# Designing a nanobody against BamD

The starting design is a 114-residue nanobody modelled against a largely helical surface of the outer membrane protein assembly factor BamD from unclassified Elusimicrobiota, possibly just one domain of it. Every structure and outcome here is computed, and none is measured.

Target sequence: MTKYFLIVLALYGGCYYLWPHFSLYKGLALTKSRSGARWVPPMEYYIGVVYYQKEDYPRAQEAFTQLLAASPTGYYVPRALIYLSDAADRTRDWDVAKAAAARYVEEFPDGKEIELMRKRLEMLKYHHP

Starting design: QVQLVESGGGLVQAEGSLRLSCLVSGDTSGIFYMGWYRQAPGKQREFVARISGSGTTNYADSVRGRFTISKDNSKKTLYLQMGSLQPEDTAVYYCRLLGRRDYWGQGTQVTVSS

Numbering runs sequentially along each chain, without an antibody scheme. The binder's F32, in CDR1, rests on the target's L68, L84, A99 and A100. The binder's Y37 hydrogen-bonds to target D95, while its R50 and R96 form salt bridges with that aspartate. CDR2 reaches target E106 and E107, and CDR3 lies by target K32, S35 and T65. All substitutions are in the binder.

## The hydrophobic patch and the acidic residues

Q: Are F32L and G99A together bad news for predicted binding?

A: Yes, predicted binding weakens. Binder F32 lies against target L68, L84, A99 and A100, and binder G99 grazes target T65 and A69. The candidate has no reliable placement. Leucine may cover the patch less well, or alanine may crowd CDR3, but the pairing leaves the cause open.

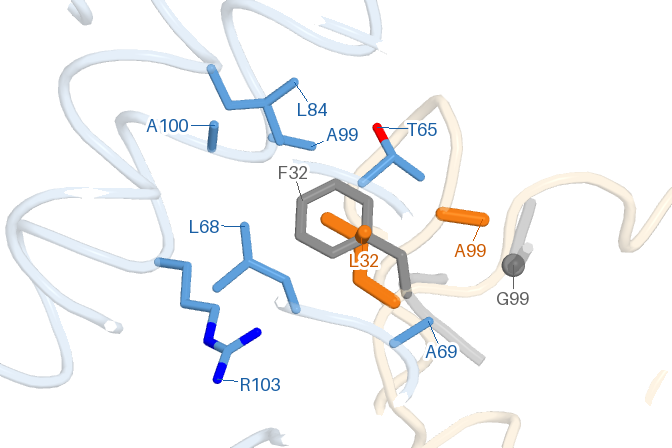
F32L and G99A near target T65, L68, A69 and L84, with old side chains gray, new ones orange and target residues blue. Here and below, any dashes link polar atoms that lie close in one sampled model; the description keeps to bonds found in a majority of the models.

Q: What is the net effect of R50N on modelled binding?

A: A net loss is predicted. Binder R50, in CDR2, forms a salt bridge with target D95 and leans on target A99. Asparagine is shorter and neutral, which probably explains why this candidate finds no dependable fit.

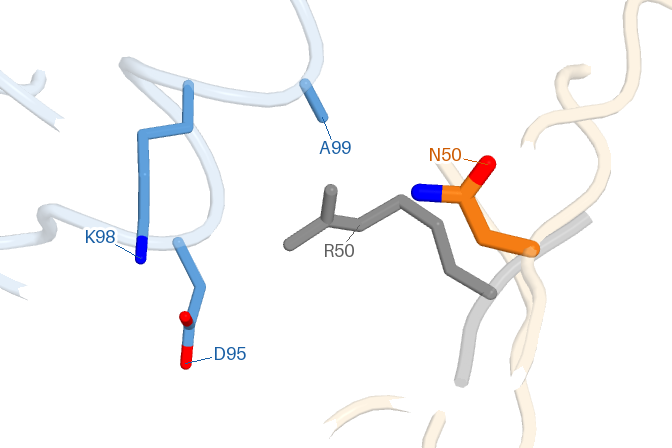
R50N beside target D95, K98 and A99.

Q: Does the F32W candidate retain less predicted affinity than the best design so far?

A: Yes, it is expected to retain less, and its position on the target is uncertain. Tryptophan keeps the aromatic character, but its larger ring system may not fit among target L68, L84, A99 and A100 as phenylalanine does.

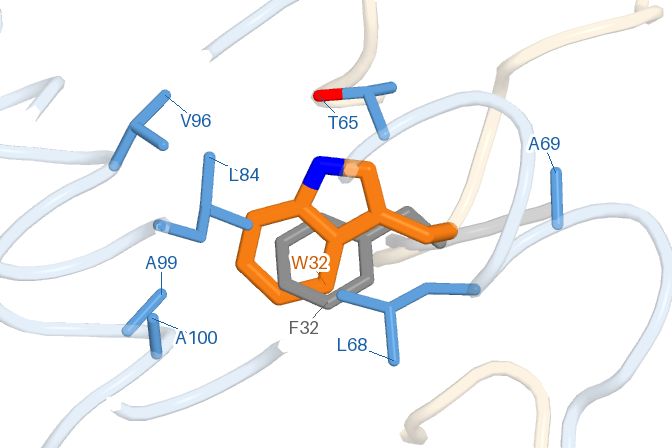
F32W among target L68, L84, A99 and A100.

Q: Is T56N bad news for computed binding?

A: Yes, computed binding falls. Binder T56, in CDR2, rests against target E106, whereas the asparagine candidate cannot be placed with confidence. Both side chains are polar, so threonine's compact, branched shape may be what matters.

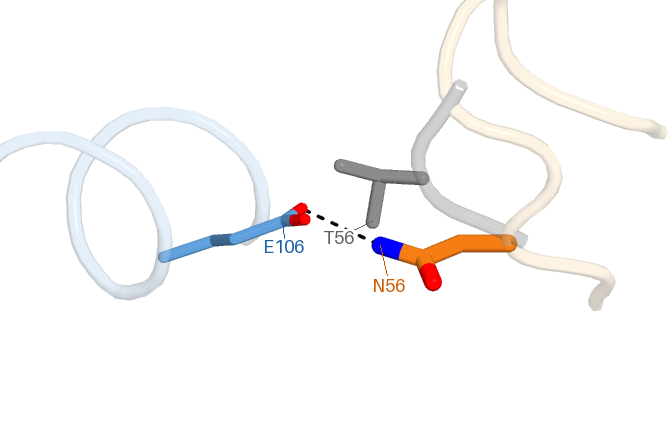
T56N next to target E106.

## The rim of the interface

Q: What net effect do G30K and T56P have on predicted binding?

A: The prediction is a net loss, with no settled pose. Binder G30, in CDR1, skims target A69 and A70, where lysine may lack room. Proline replaces the threonine touching target E106 and constrains the backbone. Either could be responsible.

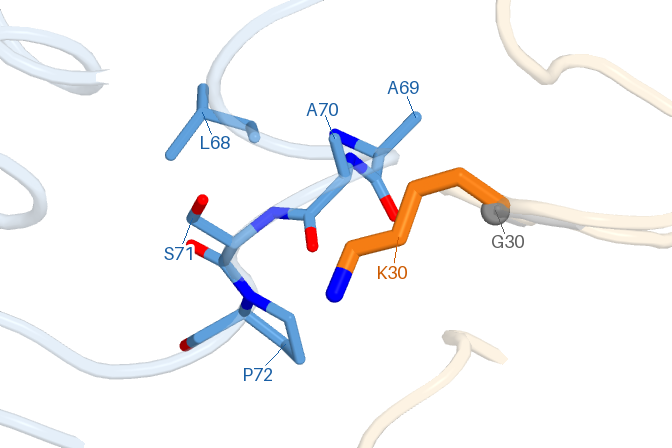
G30K near target A69 and A70, with the candidate overlaid on the earlier design's pose.

Q: With S29T and R101H, does the binder retain less modelled affinity?

A: No, it is predicted to hold more. Binder position 29, in CDR1, makes no lasting target contact as serine or threonine. In CDR3, R101 puts a positive charge near target K32, while the mostly neutral histidine just brushes that lysine. Relief of repulsion is a plausible explanation, though neither substitution is tested alone. Both carry forward in what becomes the best design so far.

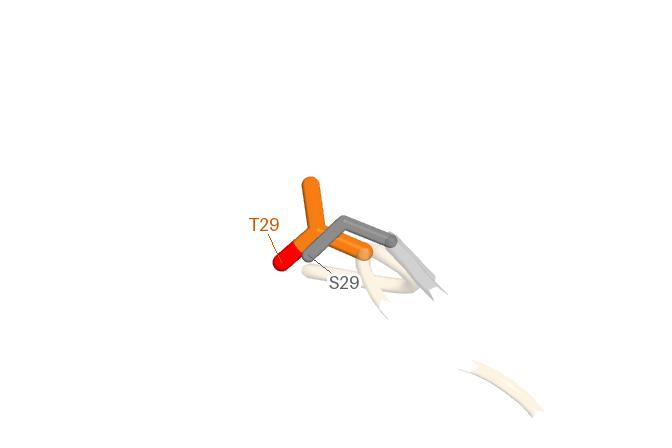
S29T, with no target residue close enough to be drawn.

## CDR2 and its neighbours

Q: Does S54M spell trouble for predicted binding?

A: Yes, the predicted loss is large. Binder S54 hydrogen-bonds to target E107, and the methionine candidate has no convincing placement. The likely reason is that a long, nonpolar side chain cannot stand in for a small hydroxyl beside a carboxylate.

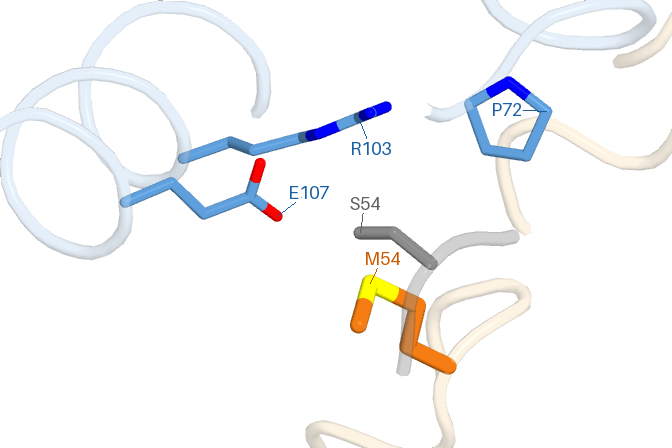
S54M near target P72, R103 and E107.

Q: What is the net result of F32I and N58S for computed binding?

A: A large computed loss, with the pose left in doubt. In the best design so far, binder F32 contacts target T65, L68, A69 and L84, while N58, in CDR2, only grazes target A102. Branched isoleucine may be a poor replacement for a flat ring, but a contribution from serine cannot be excluded.

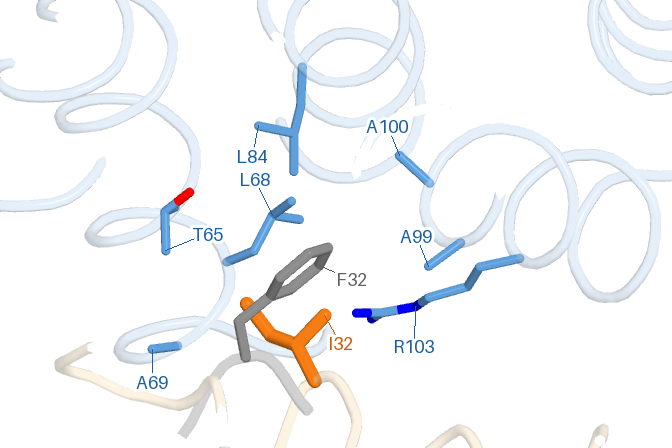
F32I among target T65, L68, A69 and L84.

Q: Does the G53L candidate keep less predicted affinity than the best design so far?

A: Yes, it is expected to keep far less. Binder G53 makes glancing contact with target P72, and with leucine no reliable complex emerges. The loop may need glycine's backbone freedom, or there may be no space for a bulky side chain.

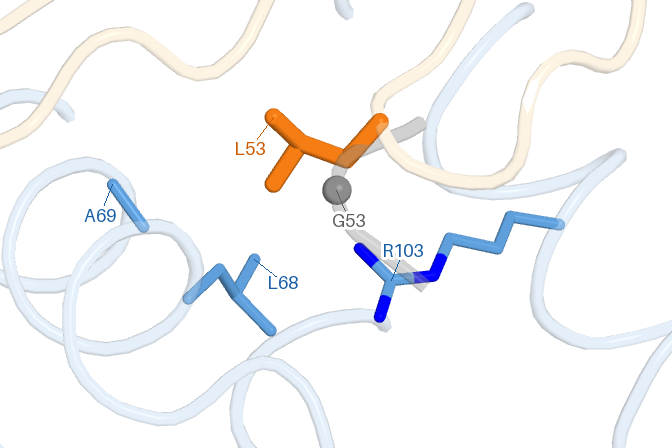
G53L near target L68, A69 and R103.

Q: Is S52Y bad news for modelled binding?

A: No, it is very good news, with a large predicted gain. Binder S52 hardly reaches target R103 and E107. Tyrosine lies against target A99 and R103 and hydrogen-bonds to the A99 backbone. Elsewhere, binder F32 gains contact with target L81, R100 with target S35, and H101 with target K32. The ring appears to fill unused space and seat the whole binder more snugly. Y52 joins T29 and H101 in the best design so far.

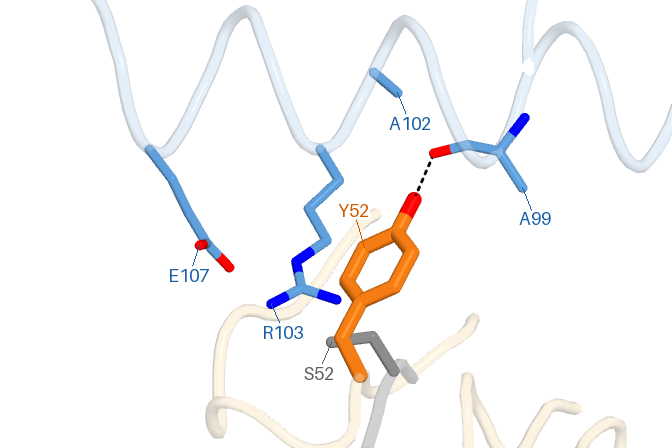
S52Y beside target A99, A102, R103 and E107.

## Contacts across the three loops

Q: On balance, what do G53I and R100N do to predicted binding?

A: They bring a large predicted loss and leave no trustworthy pose. Binder R100, in CDR3, rests on target K32 and S35 and forms a salt bridge with target E44, which neutral asparagine cannot make. Isoleucine also adds bulk at the glycine near target P72. Since G53L alone fares badly, the loss cannot be pinned on R100N.

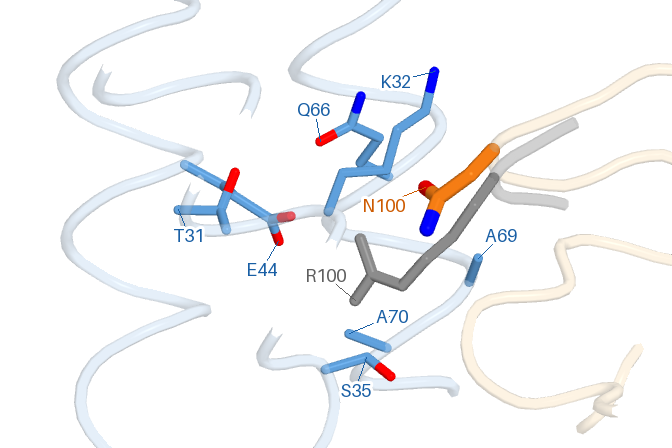
R100N near target K32, S35 and E44, with the candidate overlaid on the earlier design's pose.

Q: With F32L alone, does the binder retain less computed affinity?

A: Yes, far less is predicted. Leucine keeps target T65, L68 and L84 but gives up A69 and L81, and the binder shifts. Binder I31 loses its backbone hydrogen bond to target A69, and binder Y33 and Y37 lose their hydrogen bonds to target D95. New contacts, from binder S54 to target P72 and from binder L98 to target D95 and V96, evidently do not compensate. Phenylalanine seems to hold the surrounding polar groups in register.

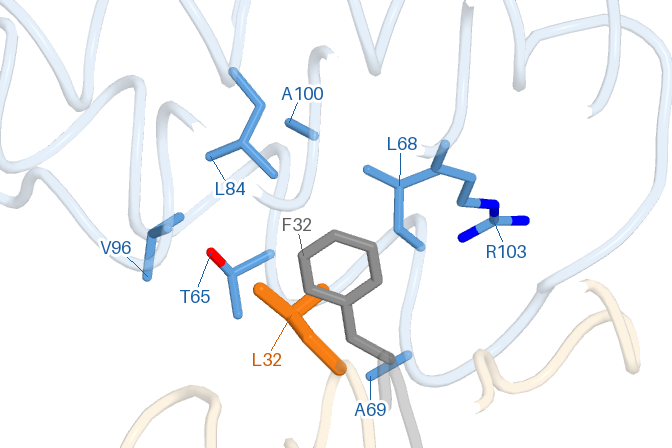
F32L among target T65, L68, A69 and L84.

Q: Is G30L bad news for expected binding?

A: Yes, a large drop is expected. Binder G30 skims target A69 and A70, but the candidate adopts a different pose in which leucine only brushes target T65 and V96. As may be true of lysine, a long side chain here probably does not fit the original arrangement.

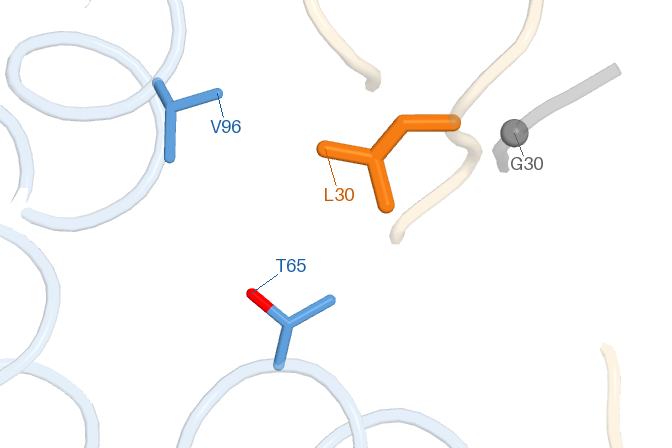
G30L near target T65 and V96, with the earlier binder overlaid on the candidate's pose.

Q: What is the net effect of R50V and Y52Q on predicted binding?

A: A large net loss is predicted, and the binder sits differently. Binder R50's salt bridge to target D95 disappears, and valine finds no stable partner. Position 52 trades tyrosine's hold on target A99 and R103 for glutamine contacts with target E62 and T65. Losing both anchors plausibly frees the binder to move, though their shares cannot be separated.

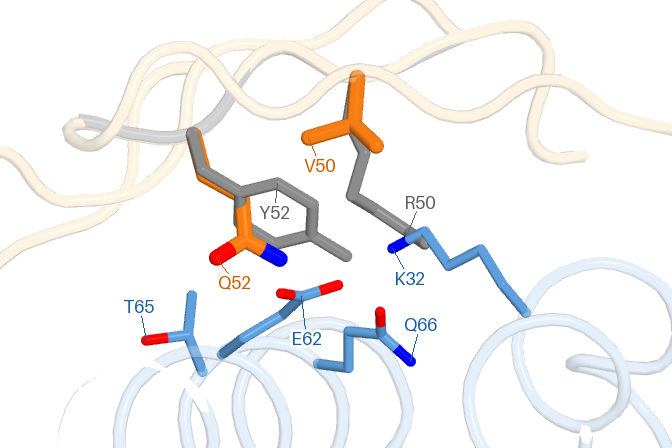
Y52Q and R50V with target K32, E62, T65 and Q66, the earlier binder overlaid on the candidate's pose.

Q: Does the candidate with F32M and Y52T retain less modelled affinity?

A: Yes, it is predicted to retain much less, and its placement is unresolved. Flexible methionine replaces the binder ring on the target's L68, L81 and L84, and threonine is probably too short to reproduce tyrosine's contacts with target A99 and R103. Either or both could explain the loss.

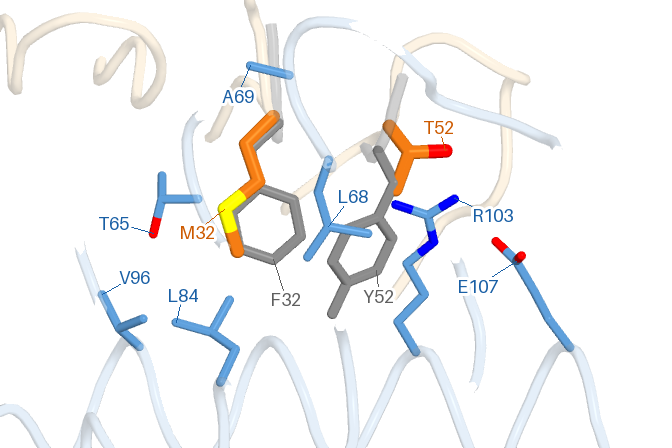
F32M and Y52T near target L68, L84 and R103, with the candidate overlaid on the earlier design's pose.

## What this surface of BamD wants

The best design overall carries S29T, S52Y and R101H. Its predicted binding is far better than that of the start, and its interface is modelled with confidence.

Final design: QVQLVESGGGLVQAEGSLRLSCLVSGDTTGIFYMGWYRQAPGKQREFVARIYGSGTTNYADSVRGRFTISKDNSKKTLYLQMGSLQPEDTAVYYCRLLGRHDYWGQGTQVTVSS

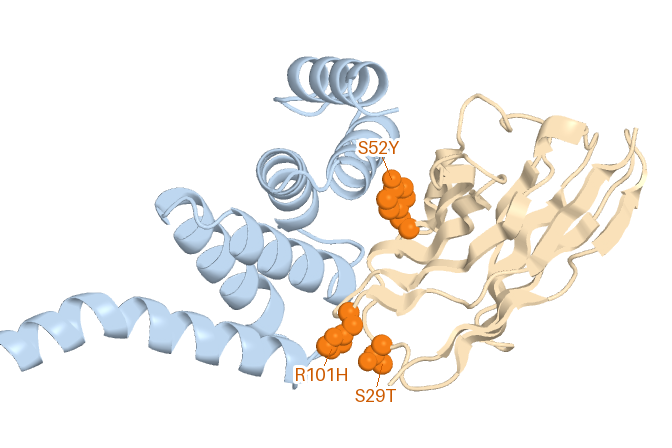
The whole final complex, with the target pale blue, the binder pale orange and the side chains at S29T, S52Y and R101H as orange spheres.

The predictions favor two aromatic anchors on the binder: phenylalanine at 32, against the target patch around L68, L81 and L84, and tyrosine at 52, against target A99 and R103. Target D95 is best met by the binder's R50, supported in the model by R96, Y33 and Y37, which are never varied. The small hydroxyl side chains of binder S54 and T56 suit target E107. In CDR3, the favored design keeps R100 for target E44 and has histidine at 101 beside target K32, although neither choice is tested alone. Binder R64 remains close to the like-charged target K125, a possible liability left unexplored.

The predictions argue against bulky replacements for the binder's G30 and G53, leucine or tryptophan at 32, loss of the charge at 50, and methionine at 54 or asparagine at 56.